Mutating a minibinder against a Micromonosporaceae Nudix hydrolase domain-containing protein

The starting design was a 78-residue minibinder with this sequence: QQEYTFATEEEMEETYERIVREFEEELEESGGEGRVLNLNLIFTYKGKTVSVVAPVSSVEQLENILELAFRILRKRAQ

Its target was a Nudix hydrolase domain-containing protein from Micromonosporaceae, possibly a single domain of it: MPPTAGTVPLGCLAMNARVDTRIAGVILVDGAGRLLLQLRDGNTRVDPHRWCLPGGHVDEGEDFLAAAHRELGEETGLKVDELTLFTQELLPSAKFPGAVGEFAIFYAATDATDEDVVCGEGAAMRFVDRAAVAGLEFGAAYAQVVPRFLASAQYQALVSA

Folding the sequences together gives this model.
Amino acid sequence: MPPTAGTVPLGCLAMNARVDTRIAGVILVDGAGRLLLQLRDGNTRVDPHRWCLPGGHVDEGEDFLAAAHRELGEETGLKVDELTLFTQELLPSAKFPGAVGEFAIFYAATDATDEDVVCGEGAAMRFVDRAAVAGLEFGAAYAQVVPRFLASAQYQALVSA
Amino acid sequence: QQEYTFATEEEMEETYERIVREFEEELEESGGEGRVLNLNLIFTYKGKTVSVVAPVSSVEQLENILELAFRILRKRAQ
Repeated sequence: MPPTAGTVPLGCLAMNARVDTRIAGVILVDGAGRLLLQLRDGNTRVDPHRWCLPGGHVDEGEDFLAAAHRELGEETGLKVDELTLFTQELLPSAKFPGAVGEFAIFYAATDATDEDVVCGEGAAMRFVDRAAVAGLEFGAAYAQVVPRFLASAQYQALVSA
Repeated sequence: QQEYTFATEEEMEETYERIVREFEEELEESGGEGRVLNLNLIFTYKGKTVSVVAPVSSVEQLENILELAFRILRKRAQ
């Protein structure tokens, strides 16, 4: 028997779009297989003193890929020809307790080194060896994504090339 | 990780109700102490996907997450 008139779709009654957090992040992988990671300082309301990826909110009129390129340039001074999507997921957001946001995480190989990075904001930004990643305290979204990237075929393909 | 593939909107609704019911049962079994359950869900409809990786601690939070995920999934499937 239908439990109700078959018309209790959760989406039909949610008339207004909630304001959703949309974040683009970038994982750059250097020639030694290290990841460019950012340590946030205490002056941010989101994940202070935690490790994260270069990235930020998607601006009005911008898609995730464009935001990823823009944020990479703004925060690191680095540019890459192409960014490839690793994953796009609903992940924990610090916007309010229990919030999720839509994150798109891109990746690319780079010839850059720590000396090439122009750190704009935050306490630090550097290429971190994969063996050291497990010891870092990440913002909640990045704690979900970074270990999966390191275990992925995409990462293996980059470091094997 | 739990994967759900839908052929119809009706299946999506039935799955919503099942997920919520199973979560309520999990909370009851844990004594209602505000335990955090970690979602790791993939939803597929008409070849499009939405993934959710997030902790949940209440039925209301779960319902909000599912509503958002399915709204995005429907839009992608259009």

All structures and binding effects here were computed, not measured, and may be mistaken.

The binder laid its third strand along a target strand, with S51 and V53 making backbone hydrogen bonds to target L90. Its second helix covered the adjacent surface: L68 and I72 rested on target L90, I65 on target V100, and R76 formed a salt bridge with target E102. Each variant was made from the best design so far, called the template, and compared with it. All mutations were in the binder.

Y16V/L66E changed a residue in each helix, neither in steady contact with the target. In this binder, the pair was predicted to reduce binding. The variant had no reliable bound pose. Shrinking an aromatic residue and charging a leucine may have disturbed the binder's own packing.

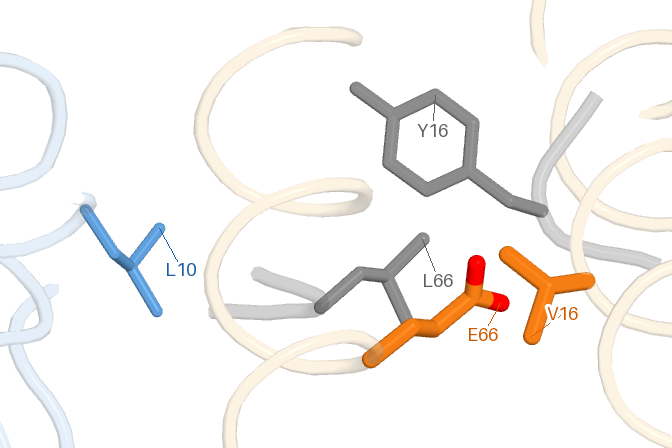
Y16V and L66E with target L10, showing old side chains in gray, new ones in orange and target residues in blue. These views use one predicted model apiece and draw its polar contacts as dashes; a bond that most other predictions lack is treated as absent in the text.

G34P/S51R altered a loop glycine with no lasting target contact and the strand serine that lay against target E89 and paired with target L90. Set against the template, this variant was a stronger predicted binder, and it became the new template. R51 kept the serine's contacts, while the pose shifted and P55 left target P92. Arginine could complement the acidic E89, although it also came near the like charge of target R148. P34 stayed off the target but may have stiffened its loop, so the credit could not be assigned.

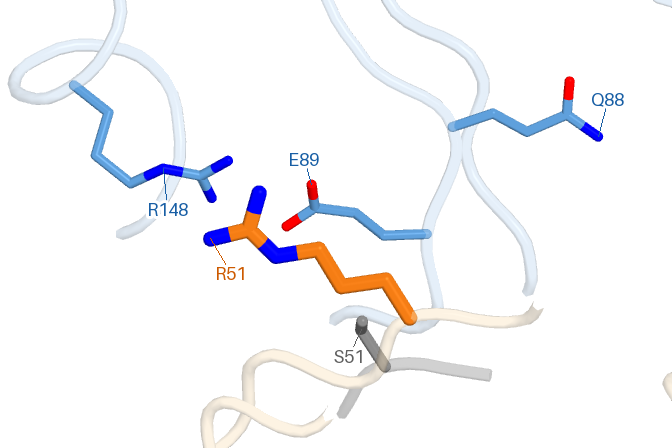
S51R with target Q88, E89 and R148.

R51E/L68Q reversed the charge between target E89 and R148 and put an amide in place of a leucine that touched target L90. What happened to predicted binding was that it fell steeply. No dependable pose emerged. Repulsion from target E89 and the loss of a nonpolar partner for target L90 were both plausible causes.

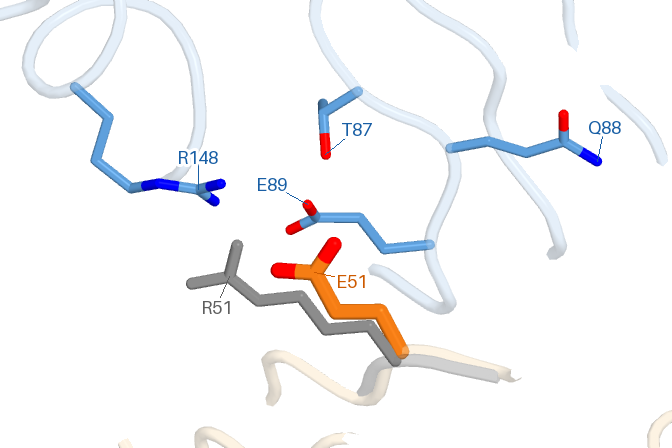
R51E laid onto the template's pose, with target T87, Q88, E89 and R148.

V52S/V53I changed neighboring strand valines. V52 had packed against target L90, while V53 had hydrogen-bonded to its backbone and touched target L91 and Q144. The pair lowered modelled binding. S52 still met target L90, and I53 kept the backbone bond but traded its side-chain partners for target E89. A54 lost target P92 and Q61 its hydrogen bond to target G98, although P55 gained target P92 and L68 target V100. A small polar serine probably covered the target leucine less well than valine had.

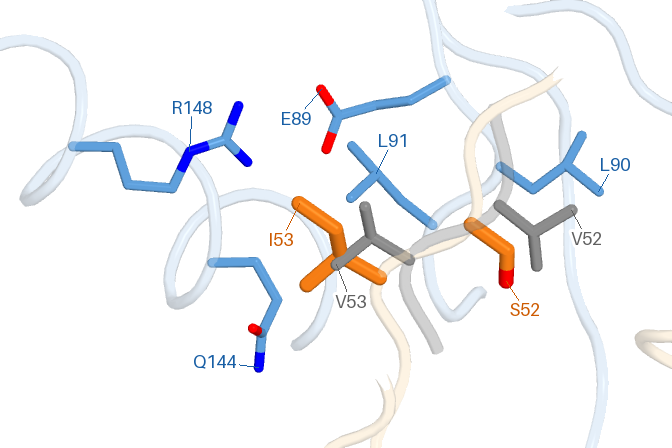
V53I and V52S with target E89, L90, L91, Q144 and R148.

V50L/V53I enlarged the valine touching target L90 at the start of the pairing, along with the one facing target L91 and Q144. The variant was predicted to bind more strongly than the template and replaced it. L50 reached both target E89 and L90, and I53 kept the valine's partners. P55 met target P92 and I72 met target L90, while A54 and Q61 lost their packing on target P92 and G98, respectively. Slightly larger aliphatic groups may have filled the interface better. The result also suggested, without proving, that V52S had been the liability in the previous variant.

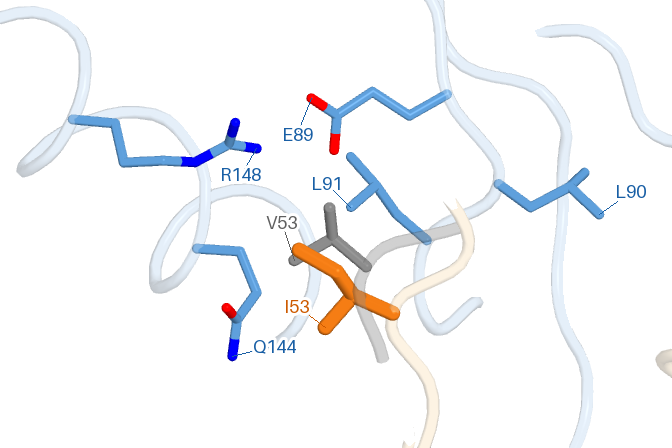
V53I with target E89, L90, L91, Q144 and R148.

L68A/I72E replaced the helix residues that leaned on target L90, with I72 also touching target E102. Computed binding went down sharply, and the binder could not be placed with confidence. Alanine offered less nonpolar surface, and glutamate would have brought a negative charge beside both a leucine and another glutamate. Either could have undone this patch.

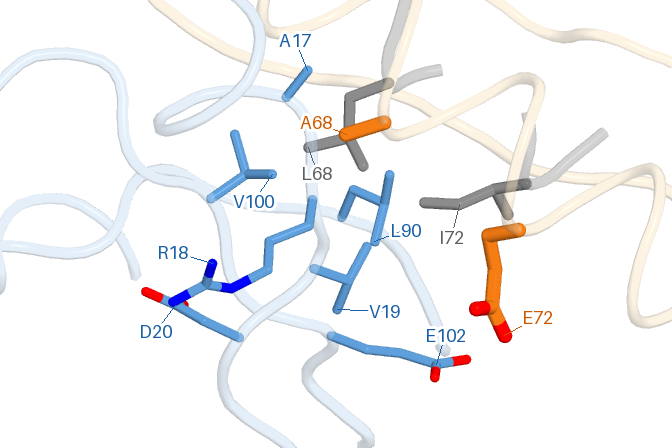
L68A and I72E with target A17, R18, V19, D20, L90, V100 and E102.

N64Q lengthened a helix residue that had no consistent target partner. The mutation did not appreciably alter predicted binding, and the template stayed. Q64 only grazed target R18, probably too lightly to matter.

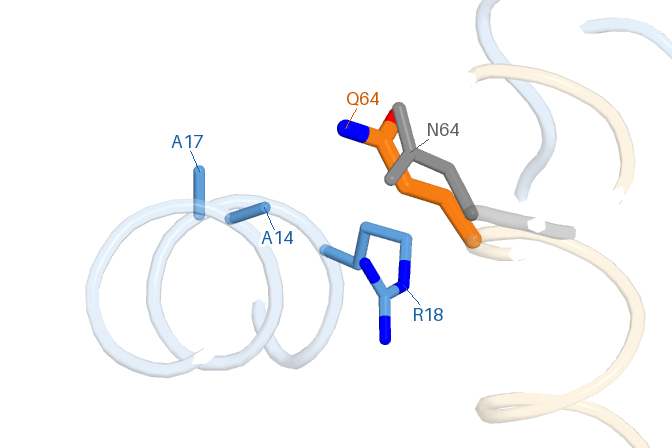
N64Q with target A14, A17 and R18.

I53Y/I65L put an aromatic ring at the strand position facing target L91 and Q144, and swapped the isoleucine on target V100 for its isomer. This variant was a much weaker binder in the prediction. Y53 kept the backbone pairing, touched target P92 and hydrogen-bonded to target Q144, but no longer packed on target L91. L65 remained on target V100. The pose moved, separating P55 from target P92 and breaking a salt bridge the template had between R71 and target D20. The ring may have been too bulky to fit without displacing the binder, though L65 could have contributed.

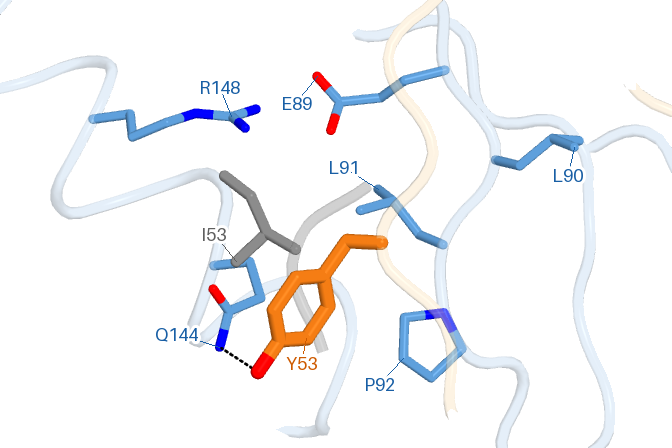
I53Y with target E89, L90, L91, P92, Q144 and R148.

A54V enlarged a strand residue that only brushed target P92 and V100. Predicted binding went down. V54 packed against target L91, P92 and V100, yet the binder shifted and R71 lost its salt bridge to target D20. The added local packing apparently did not make up for a poorer fit elsewhere.

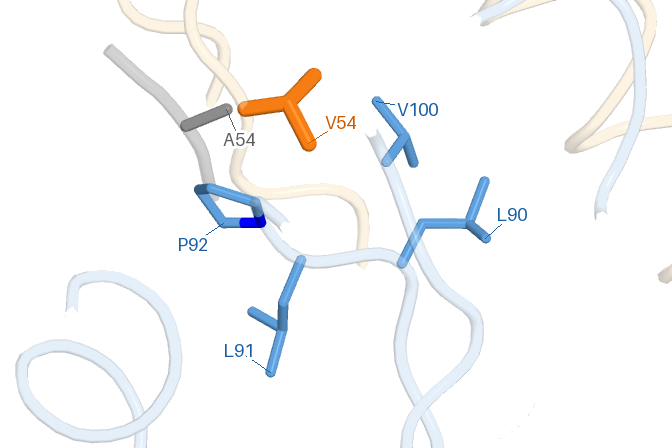
A54V with target L90, L91, P92 and V100.

E67L/I72G changed a helix glutamate that skimmed target M15 and removed the side chain resting on target L90 and E102. In this binder, the pair greatly reduced modelled binding. G72 made no steady contact, and in a shifted pose L67 packed on target L13. Binder E13, Y16 and L68 met target L10, L13 and A17, respectively, while L68 left target L90 and L50 left target E89. Glycine probably weakened both the helix and its hold on the target strand, and the new leucine may have drawn the binder toward the target's N-terminal segment.

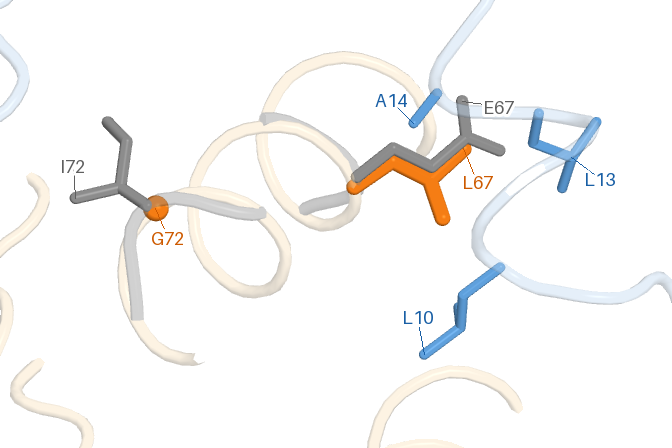
E67L and I72G with target L10, L13 and A14, with the old binder laid onto the new pose.

V56P changed a loop residue just past the pairing strand, with no steady contact of its own. The variant was a stronger predicted binder and was carried forward. P56 also stayed off the target, but I53 gained packing on target P92 and Q61 a hydrogen bond to the backbone of target P97. Proline restricts the backbone and may have held the loop in a shape that seated its neighbors better.

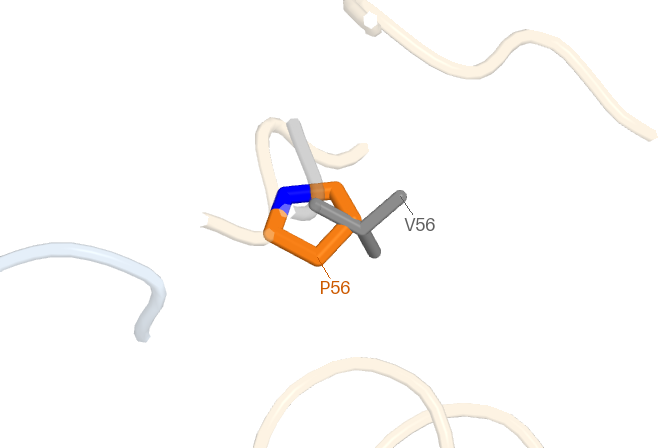
V56P, with no target residue close enough to be drawn.

R51M/I53E changed both residues that paired with target L90, the first lying on target E89 and the second on target L91, P92 and Q144. Computed binding dropped steeply, leaving no trustworthy pose. Glutamate on a largely nonpolar patch was a likely cause, but the arginine's charge was lost in the same step.

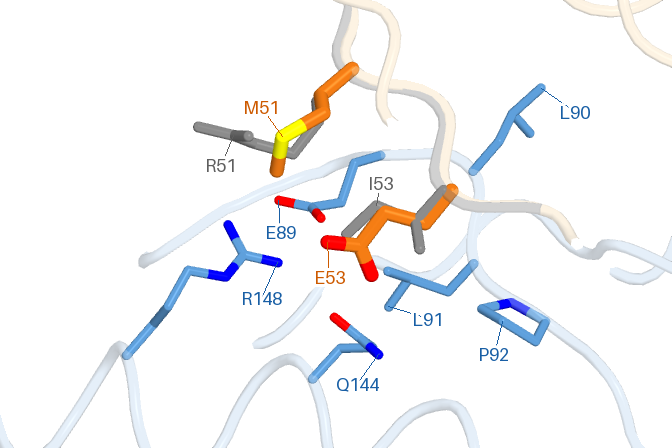
I53E and R51M laid onto the template's pose, with target E89, L90, L91, P92, Q144 and R148.

R51A trimmed the arginine between target E89 and R148 to a methyl group. On its own, this mutation reduced predicted binding. A51 kept the backbone bond and still touched target E89, but the pose shifted. Relieving the like-charge approach to target R148 thus brought no net benefit, suggesting that arginine's length or its charge near target E89 was worth more.

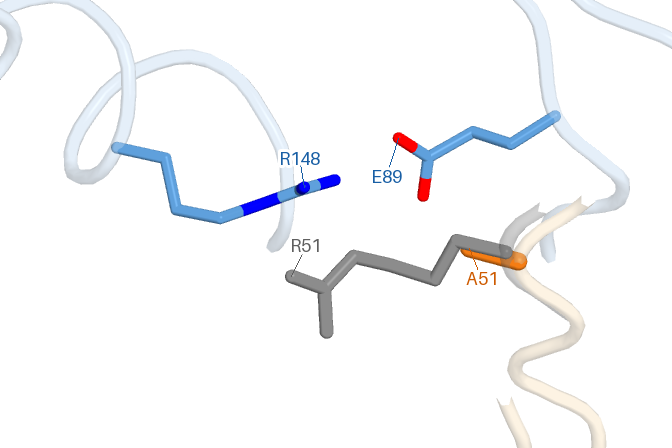
R51A with target E89 and R148.

L50D put a carboxylate in place of the leucine covering target E89 and L90. Relative to the template, the variant was expected to bind far more weakly, and its placement was uncertain. Aspartate is a poor strand former, would cover little of target L90 and could repel target E89.

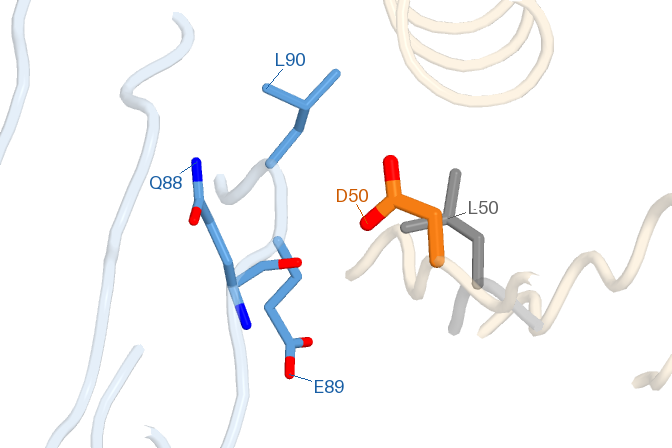
L50D with target Q88, E89 and L90.

N38P/I65T changed a loop asparagine with no regular target contact and the helix isoleucine on target V100. Predicted binding went up, and this variant became the template. In a shifted pose, P38 lightly touched target Q144 and T65 still packed on target V100. Loop stiffening or the smaller branched side chain could have helped, but the contacts did not explain the gain.

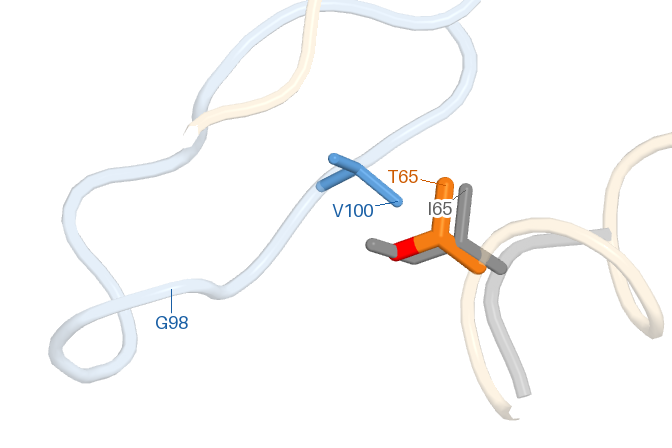
I65T with target G98 and V100.

A54T added a small branched, polar side chain where alanine just reached target V100. It left modelled binding essentially unchanged and was not kept. T54 made only glancing contact with target G98 and V100. Since threonine is about the size of valine, bulk alone did not explain the earlier A54V result; polarity or the changed template may have mattered.

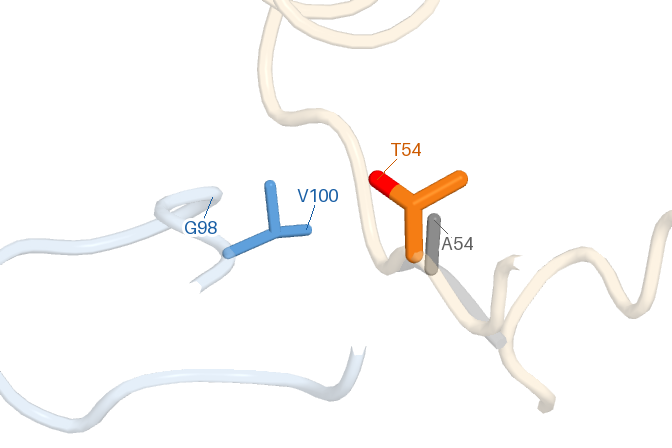
A54T with target G98 and V100.

E17R/A54T combined that same change near target V100 with a charge reversal in the first helix, at a residue without steady target contact. The variant was a roughly equivalent predicted binder, so the template stood. R17 found no partner and T54 again brushed target G98 and V100. The pose shifted and P55 lost target G98, apparently at little net cost.

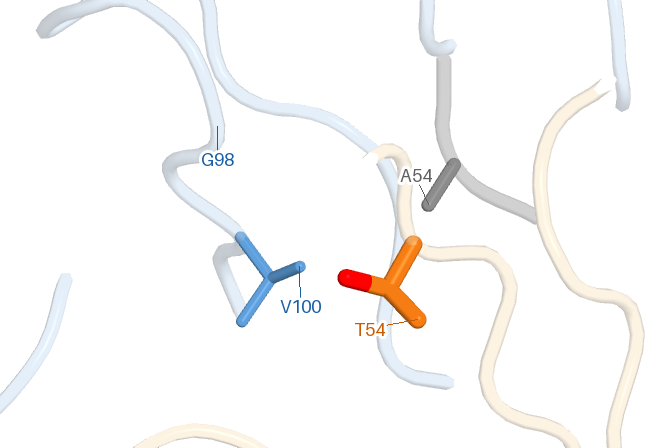
A54T in the E17R/A54T variant, with target G98 and V100.

Y4F/Q61N removed a hydroxyl from a first-strand residue that made no stable target contact, and shortened the glutamine that touched target G98 and hydrogen-bonded to the backbone of target P97. Predicted binding stayed put, and neither mutation was retained. F4 remained off the target. N61 packed on target G98 and bonded to its backbone instead, while S57 took up packing and a hydrogen bond with target P97. These replacements probably offset the lost bond.

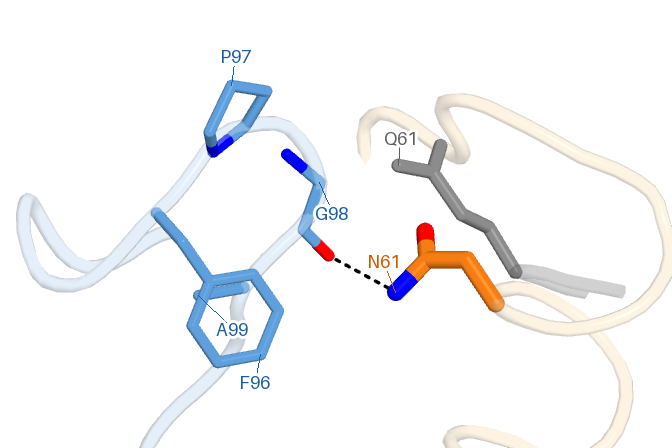
Q61N with target F96, P97, G98 and A99.

The best design overall carried G34P, N38P, V50L, S51R, V53I, V56P and I65T. It had a confidently modelled interface and was predicted to bind far better than the starting design. Its sequence was: QQEYTFATEEEMEETYERIVREFEEELEESGGEPRVLPLNLIFTYKGKTLRVIAPPSSVEQLENTLELAFRILRKRAQ

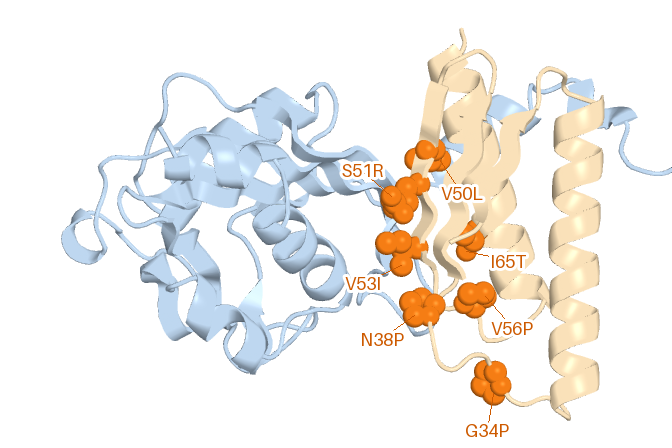
The whole final complex, with the target in pale blue, the binder in pale orange and the side chains that differ from the start as orange spheres.

For this target, the predictions favored a strand paired with target L90 through the backbone of binder positions 51 and 53. They favored aliphatic residues around that pairing: leucine at 50 on target E89, valine at 52 on target L90, and isoleucine at 53 on target L91, P92 and Q144. Arginine at 51 was preferred to alanine despite the nearby target R148.

On the helix, the favored design kept nonpolar L68 and I72 over target L90, a small branched T65 on target V100, an amide at 61 bonding to the target's P97–G98 loop, and R71 and R76 paired with target D20 and E102. Loop prolines accompanied predicted gains, though only V56P was tested alone.

The predictions argued against aspartate at 50 and valine at 54. With less certainty, because these came in paired mutations, they also disfavored glutamate at 51, 53 or 72, serine at 52, tyrosine at 53, small or polar residues at 68 and 72, and replacing the binder's own Y16 and L66 with smaller or charged residues. Extra contacts were no advantage when they came at the expense of the strand packing or the salt bridge to target D20.